# Designing a minibinder against a tail terminator

An arginine on a loop of the tail terminator marks this site, which extends across the neighbouring strands. The binder has 86 residues. All structures and binding outcomes here come from a model, and none is measured.

Target sequence: MAHLRTQIFDAVKARLVAIPTFAEPEKVVRGRKGAIRQEKLPALTLTWSDSNEPASMRPSSGPNGEDGYDRSLPLSIVVHLRDDDPELEFDEICVEVEAAMGSDIQLGGLVIEALLESERHFVNNQTGTSLGAGSINYRIAYKTLAADPQQAAL

Starting binder: DEKKEEELEKAYEKLEKAAEEALEKAEEELKKGDGPSHPVVFWVSVKTPEGKQLWLSFFLRAKGSPEKAEKLIEKYKEKAQKAVKS

Backbone model:
């Protein structure tokens, strides 16, 4: 069984691949290591919005009196764009992503809540190209057992 | 035509390989520093001898200011473009 955080990334991926724009293989990937060719855009990369996940110990908060951790995952849905008007394309993708994520903010009961925290459109003028990037950032509140981070303590 | 498609694919493969090598070095530099890392996306392009522009999008994580990340990415973009010519 994977860490609950991995299960959360998998659940988010499952919702995003249900969007027709992102249904093809490799359109939604956690932590890309290779290049994305322009004909395969737009595409999404799932990652941390920063490298820090705050946690708070909750003594005896588990279902059998076990200790638990309340955790706040900063999940980023990074958008790779390829359009002459990347601002409009980003807005259109935000509509699709926010609808998919907002249809069930508890991710099927896996988390306490997955809430939109911020959106950012990236500007990259140093390449001399139209910029095609942004992020849709979620704050995901979830709980694990302190001794078993694979299990939700909901 | 089929011959042009093969030439474009070879150009993409050279650019991808050069960009991946430069990406490894850029990631090492971009991970230096204190504080949280954040996602950075950038584009790398090269023109074939026939004038066709080829584009690749990359994802990296970086620490520090966005301005520092942009300068390092530009440095490694130039390096990748030189490697494609060799």
């Amino acid at each position: 069984m994977a860490h609950l955080r991995t299960q959360i990334f998998d659940a988010v991926k499952a919702r995003l691949v249900a969007i027709p724009t992102f249904a093809e293989p490799e359109k939604v990937v956690r932590g890309r290591k290779g290049a994305i060719r322009q004909e395969k855009l737009p595409a999404l990369t799932l990652t941390w919005s920063d490298s820090n996940e705050p946690a708070s110990m909750r003594p005896s908060s588990g279902p059998n009196g076990e200790d638990g951790y309340d955790r706040s995952l900063p999940l980023s849905i990074v958008v790779h764009l390829r359009d002459d008007d990347p601002e409009l394309e980003f807005d259109e993708i935000c509509v699709e992503v926010e609808a998919a994520m907002g249809s069930d903010i508890q991710l099927g009961g896996l988390v306490i809540e997955a809430l939109l925290e911020s959106e950012r459109h990236f500007v990259n003028n140093q390449t001399g190209t139209s910029l095609g990037a942004g992020s849709i950032n979620y704050r995901i509140a979830y709980k694990t057992l302190a001794a078993d981070p694979q299990q939700a303590a909901l | 035509d089929e011959k042009k498609e093969e030439e474009l694919e070879k150009a993409y493969e050279k650019l991808e390989k050069a960009a991946e090598e430069a990406l490894e070095k850029a990631e090492e530099e971009l991970k230096k520093g204190d504080g949280p890392s954040h996602p950075v996306v950038f584009w790398v392009s090269v023109k074939t001898p026939e004038g066709k522009q080829l584009w690749l999008s990359f994802f990296l994580r970086a620490k520090g200011s966005p301005e520092k990340a942009e300068k390092l990415i530009e440095k490694y973009k130039e390096k990748a473009q030189k490697a494609v010519k060799s």

Substitutions are always in the binder, and each trial is compared with the parent, the best design so far.

## W55A and E74Q

Problem: Do W55A and E74Q improve or worsen predicted binding?

Solution: They improve it, and both carry forward. On the binder's second strand, Ala55 gives up tryptophan's packing against target Thr129 but keeps its backbone pairing with Gln38 and adds a hydrogen bond there, suggesting that bulk is unnecessary. Gln74, on the second helix, loses a faint touch on target Gln126. Neither substitution is tested alone.

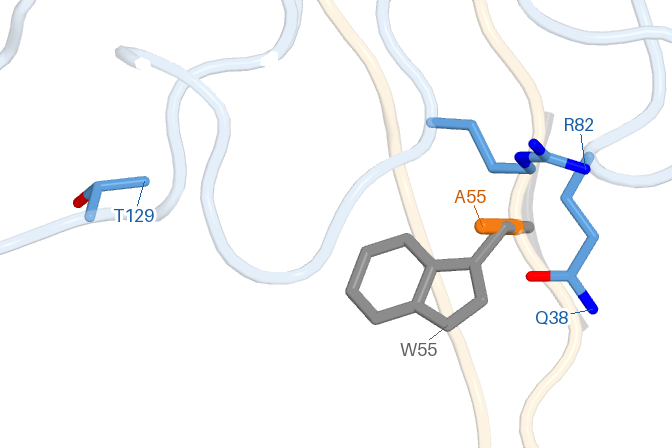
W55A beside target Gln38, Arg82 and Thr129, with the old side chain gray, the new one orange and target residues blue. Here and below, any dashes link polar atoms that lie close in one sampled model; the text goes by what most predictions agree on, which may be fewer bonds.

## E20Q and S57G

Problem: With E20Q and S57G, is modelled binding tighter, looser or the same?

Solution: Looser, so the parent stays. Gln20, on the first helix, gains a hydrogen bond to the backbone of target Lys33. Gly57 still pairs with target Ile36 but loses serine's hydrogen bond to His80 and its packing on His80 and Leu41, plausibly the costlier change.

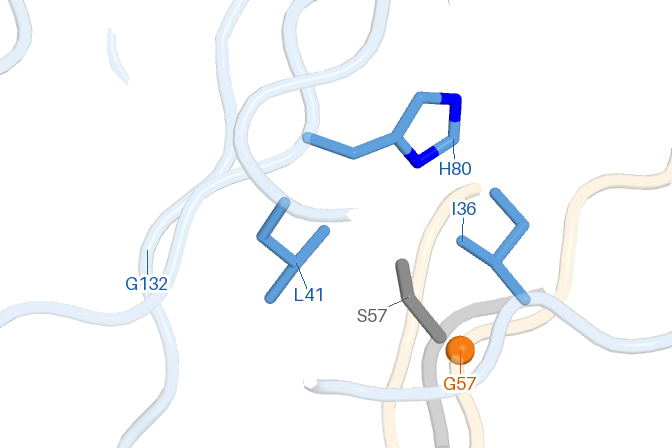
S57G with target Ile36, Leu41 and His80.

## F59T

Problem: Is the F59T variant predicted to be the better binder?

Solution: Yes, and it becomes the parent. On the second strand, Phe59 packs against target Gly31, Arg32, Thr45 and Thr47. Threonine packs only on Thr45 but hydrogen-bonds to it and to His80, so this polar patch seems to prefer a hydroxyl to a ring.

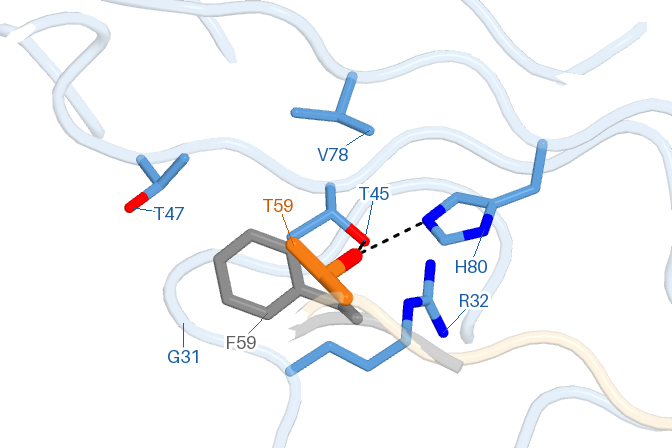
F59T with target Arg32, Thr45, Thr47 and His80.

## E16L and F58K

Problem: True or false: the E16L, F58K variant and the parent are predicted to bind about equally.

Solution: True, and the parent stays. Leu16 forfeits the first helix's salt bridge from this position to target Arg37. Lys58 keeps phenylalanine's packing on target Gly34 and Ala35 and hydrogen-bonds to the Lys33 backbone, which may compensate.

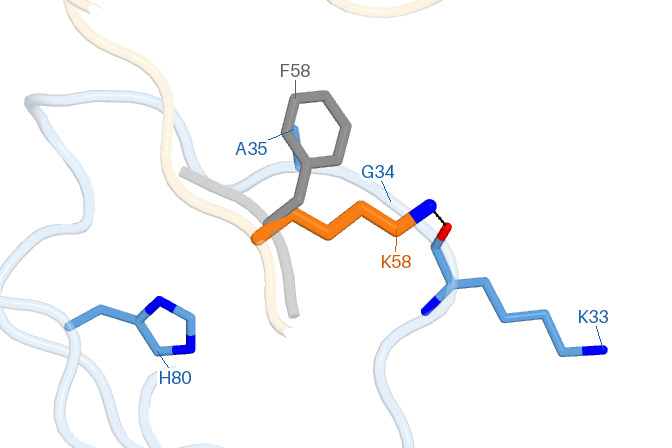
F58K with target Lys33, Gly34 and Ala35.

## A55P

Problem: Does A55P disrupt the modelled association?

Solution: Yes, and alanine stays. Proline still packs on target Gln38 but loses the backbone hydrogen bonds to it and the contact with Leu131. Proline has no amide hydrogen to donate, which probably spoils the pairing.

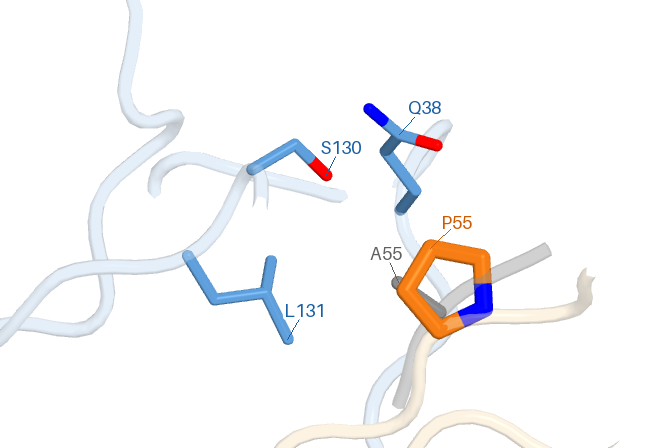
A55P with target Gln38 and Leu131.

## L54S

Problem: Is L54S expected to improve or worsen binding?

Solution: Neither, so it is dropped. Leu54 only grazes target Gln38, whereas serine hydrogen-bonds to Gln38 and Glu39. The gain may be cancelled as binder Tyr12 lets go of target Glu39 and binder Gln53 loses its backbone bond to Gln38.

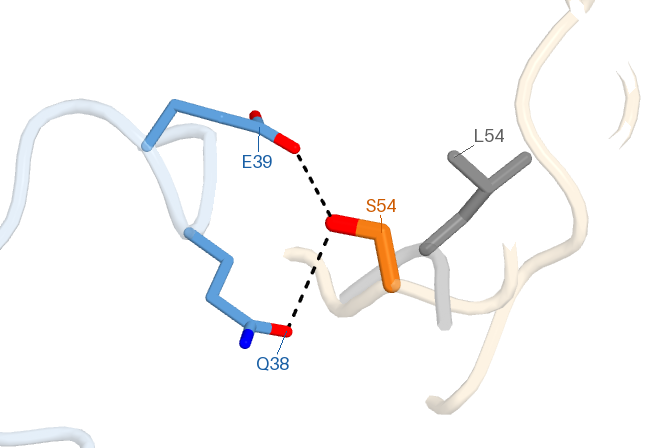
L54S with target Gln38 and Glu39.

## W43Q and K77R

Problem: What is the predicted verdict on W43Q with K77R: tighter, looser or the same?

Solution: Tighter, and both are kept. On the first strand, Gln43 preserves tryptophan's packing on target Leu131 and Gly132 and adds a hydrogen bond to the Gly132 backbone. On the second helix, Arg77 loses lysine's hydrogen bond to target Gln126. Gln43 looks the likelier contributor, though it is not isolated.

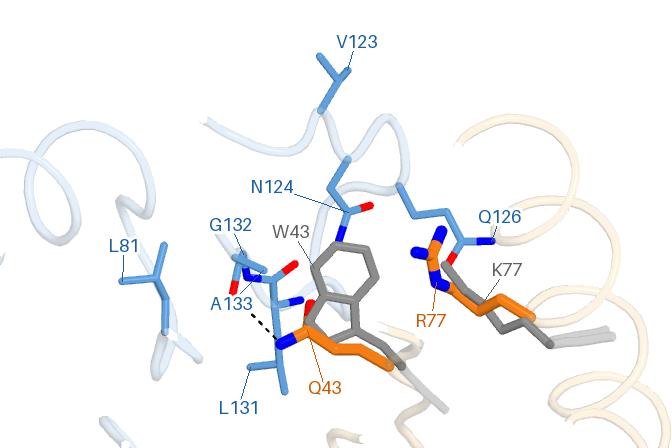
W43Q and K77R with target Gln126, Leu131 and Gly132.

## S57N and E70A

Problem: Is the variant with S57N and E70A predicted to bind better?

Solution: No, worse, so the parent stays. Asn57 keeps the pairing with target Ile36 but, like glycine, loses His80. Ala70, on the second helix, gives up a salt bridge to target Arg120, and binder Gln43 loses its hold on target Leu131 and the Gly132 backbone bond. Any of these could matter.

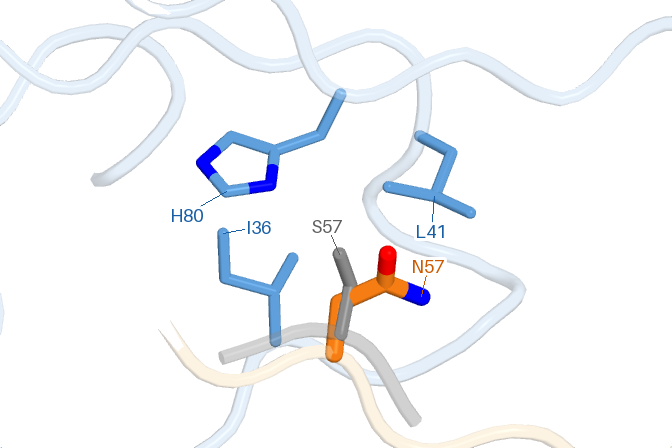
S57N with target Ile36 and His80.

## E70Q

Problem: True or false: E70Q leaves computed binding about equal to the parent's.

Solution: True, and Glu70 stays. Glutamine loses the salt bridge to target Arg120 and merely brushes Phe122 and Asn124. That bridge appears dispensable, pointing to S57N as the likelier problem in the previous trial.

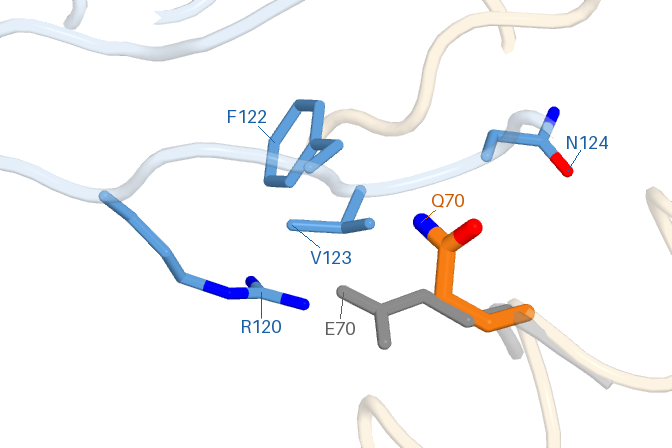
E70Q with target Arg120, Phe122 and Asn124.

## H38R and F58I

Problem: Do H38R and F58I disrupt the predicted association?

Solution: No, it is unaffected, and the parent stays. Binder Arg38 trades a faint touch on target Ser49 for a position near the like-charged Arg120. Ile58 keeps target Ala35 but loses Gly34, and binder Thr59 loses its hydrogen bond to target Thr45. The contacts do not explain why this costs nothing.

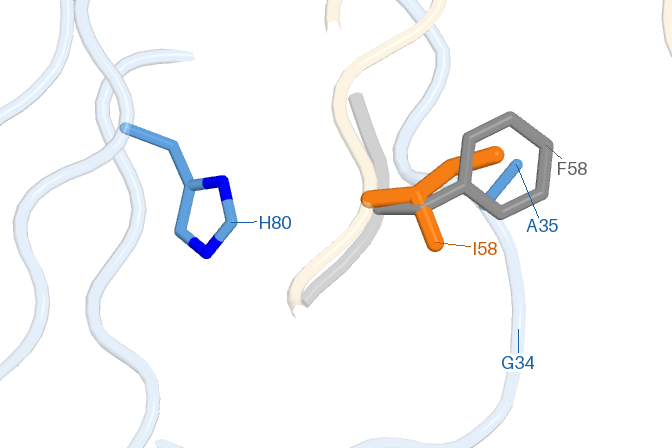
F58I with target Gly34 and Ala35.

## Q53M and R77E

Problem: Do Q53M and R77E improve or worsen modelled binding?

Solution: Neither, and both are dropped. On the second strand, Met53 packs on target Gln38 without glutamine's hydrogen bond. Glu77, like the arginine, hardly reaches the target. A new salt bridge from binder Glu67 to target Arg120 brings no net gain.

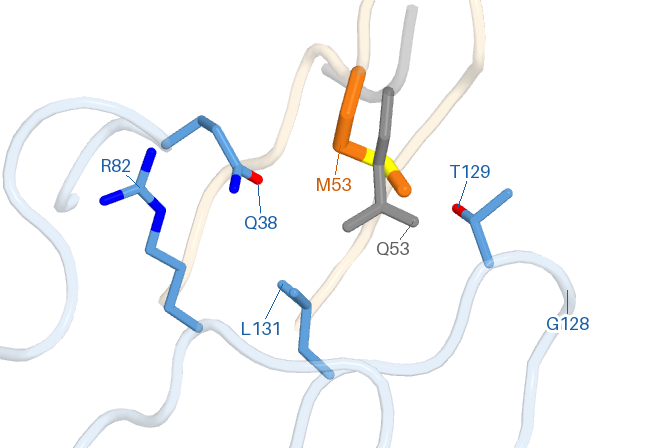
Q53M with target Gln38, Thr129 and Leu131.

## Q53L

Problem: Is binding with Q53L computed to be tighter, looser or the same?

Solution: The same, so Gln53 stays. Leucine replaces the hydrogen bond and packing on target Gln38 with glancing contacts to Gln38 and Leu131. This side chain apparently contributes little.

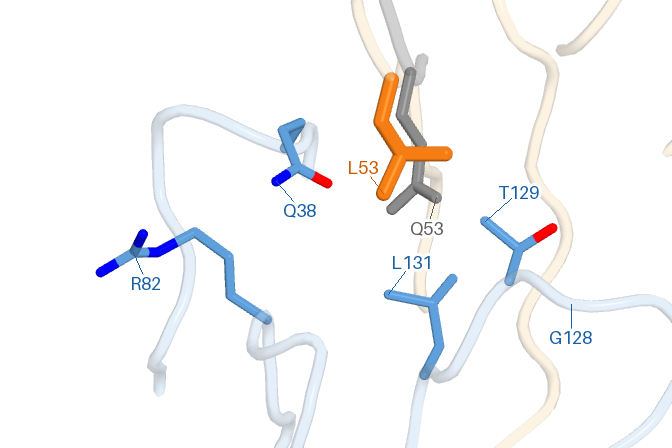
Q53L with target Gln38 and Leu131.

## E9D and E16R

Problem: Is the E9D, E16R variant predicted to be the better binder?

Solution: No, it is comparable and is set aside. On the first helix, the shorter Asp9 still forms a salt bridge with target Arg37, while Arg16 loses its bridge and finds no stable partner. An acid at position 9 may be enough.

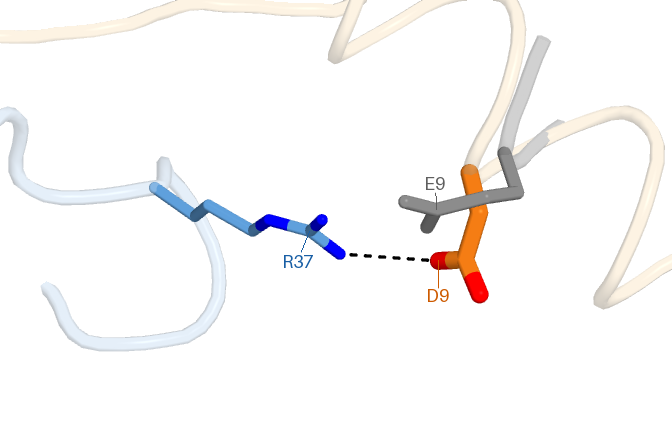
E9D with target Arg37.

## E70F

Problem: True or false: the E70F variant and the parent are expected to bind about equally.

Solution: True, and the parent stays. Phenylalanine exchanges the salt bridge to target Arg120 for packing on Phe122, Val123 and Leu131, while binder Ala55 loses Leu131. Position 70 seems to tolerate quite different chemistries.

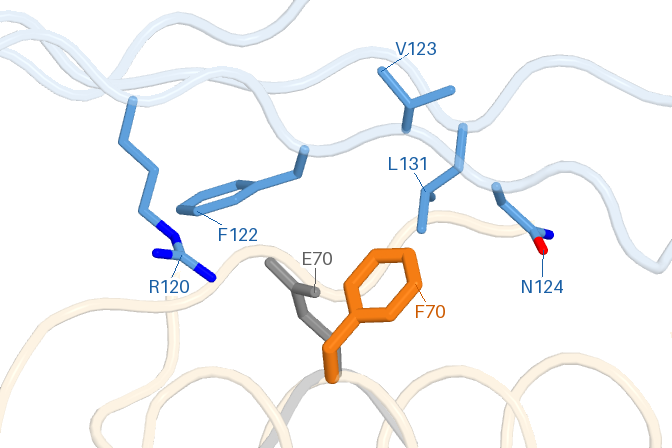
E70F with target Arg120, Phe122, Val123 and Leu131.

## Q43E and F58S

Problem: Do Q43E and F58S disrupt the computed association?

Solution: No, it is unchanged, and neither is kept. Glu43 reproduces glutamine's packing on target Leu131 and Gly132 and its bond to the Gly132 backbone. Ser58 only skims target Gly34, Ala35 and His80, suggesting that the ring at 58 is unnecessary.

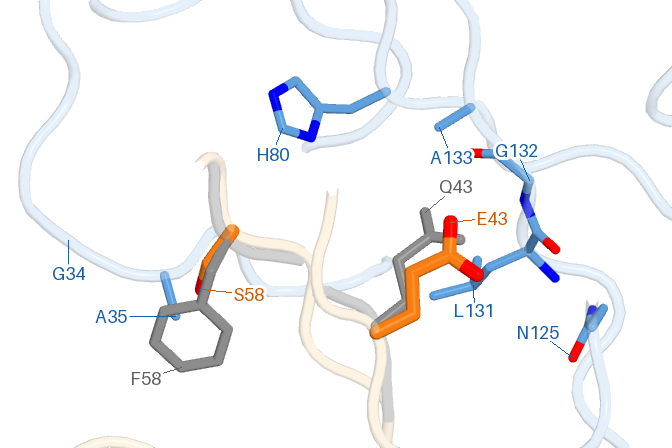
Q43E and F58S with target Gly34, Ala35, Leu131 and Gly132.

## Y12W, F58I and P66D

Problem: Do Y12W, F58I and P66D improve or worsen predicted binding?

Solution: They improve it, and all are kept. On the first helix, Trp12 packs on target Arg37 and Gln38, giving up tyrosine's hydrogen bonds to Gln38 and Glu39. Ile58 retains target Ala35 but not Gly34. On the second helix, Asp66 turns proline's packing on target Arg120 into a salt bridge. The broader ring and the new charge pair are both plausible causes, but no variant separates them.

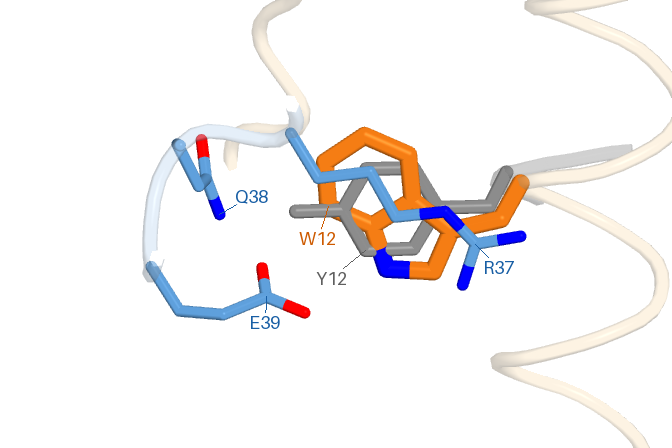
Y12W with target Arg37, Gln38 and Glu39.

## The resulting design

The best design carries Y12W, W43Q, W55A, F58I, F59T, P66D, E74Q and K77R. It is predicted to bind far better than the start, with a confidently modelled interface.

Final binder: DEKKEEELEKAWEKLEKAAEEALEKAEEELKKGDGPSHPVVFQVSVKTPEGKQLALSITLRAKGSDEKAEKLIQKYREKAQKAVKS

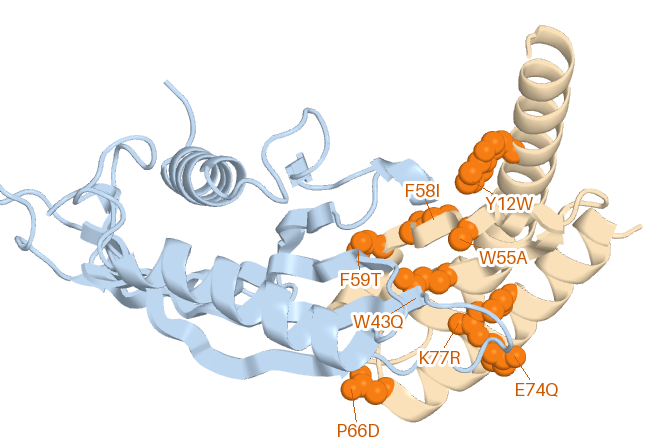
The final complex, with the target pale blue, the binder pale orange and side chains that differ from the start as orange spheres.

## What this target wants

The predictions favor a binder strand that pairs with target Ile36 and Gln38 through positions 57 and 55. Alanine suits 55, while Ser57 and Thr59 offer small hydroxyl side chains to target His80 and, from 59, Thr45. Position 43 does well with glutamine or glutamate reaching the backbone of target Gly132.

Around this core, the favored design meets target Arg37 with acids at 9 and 16 and an aromatic ring at 12, and target Arg120 with an acid at 66. Binder Pro39 and Val41 pack on the target's strands, and binder Arg61 hydrogen-bonds to target Thr47 and Trp48, though these positions are never varied. Positions 53, 54, 58 and 70 appear tolerant.

The predictions argue against proline at 55, phenylalanine at 59 and, less directly, replacing Ser57 with glycine or asparagine.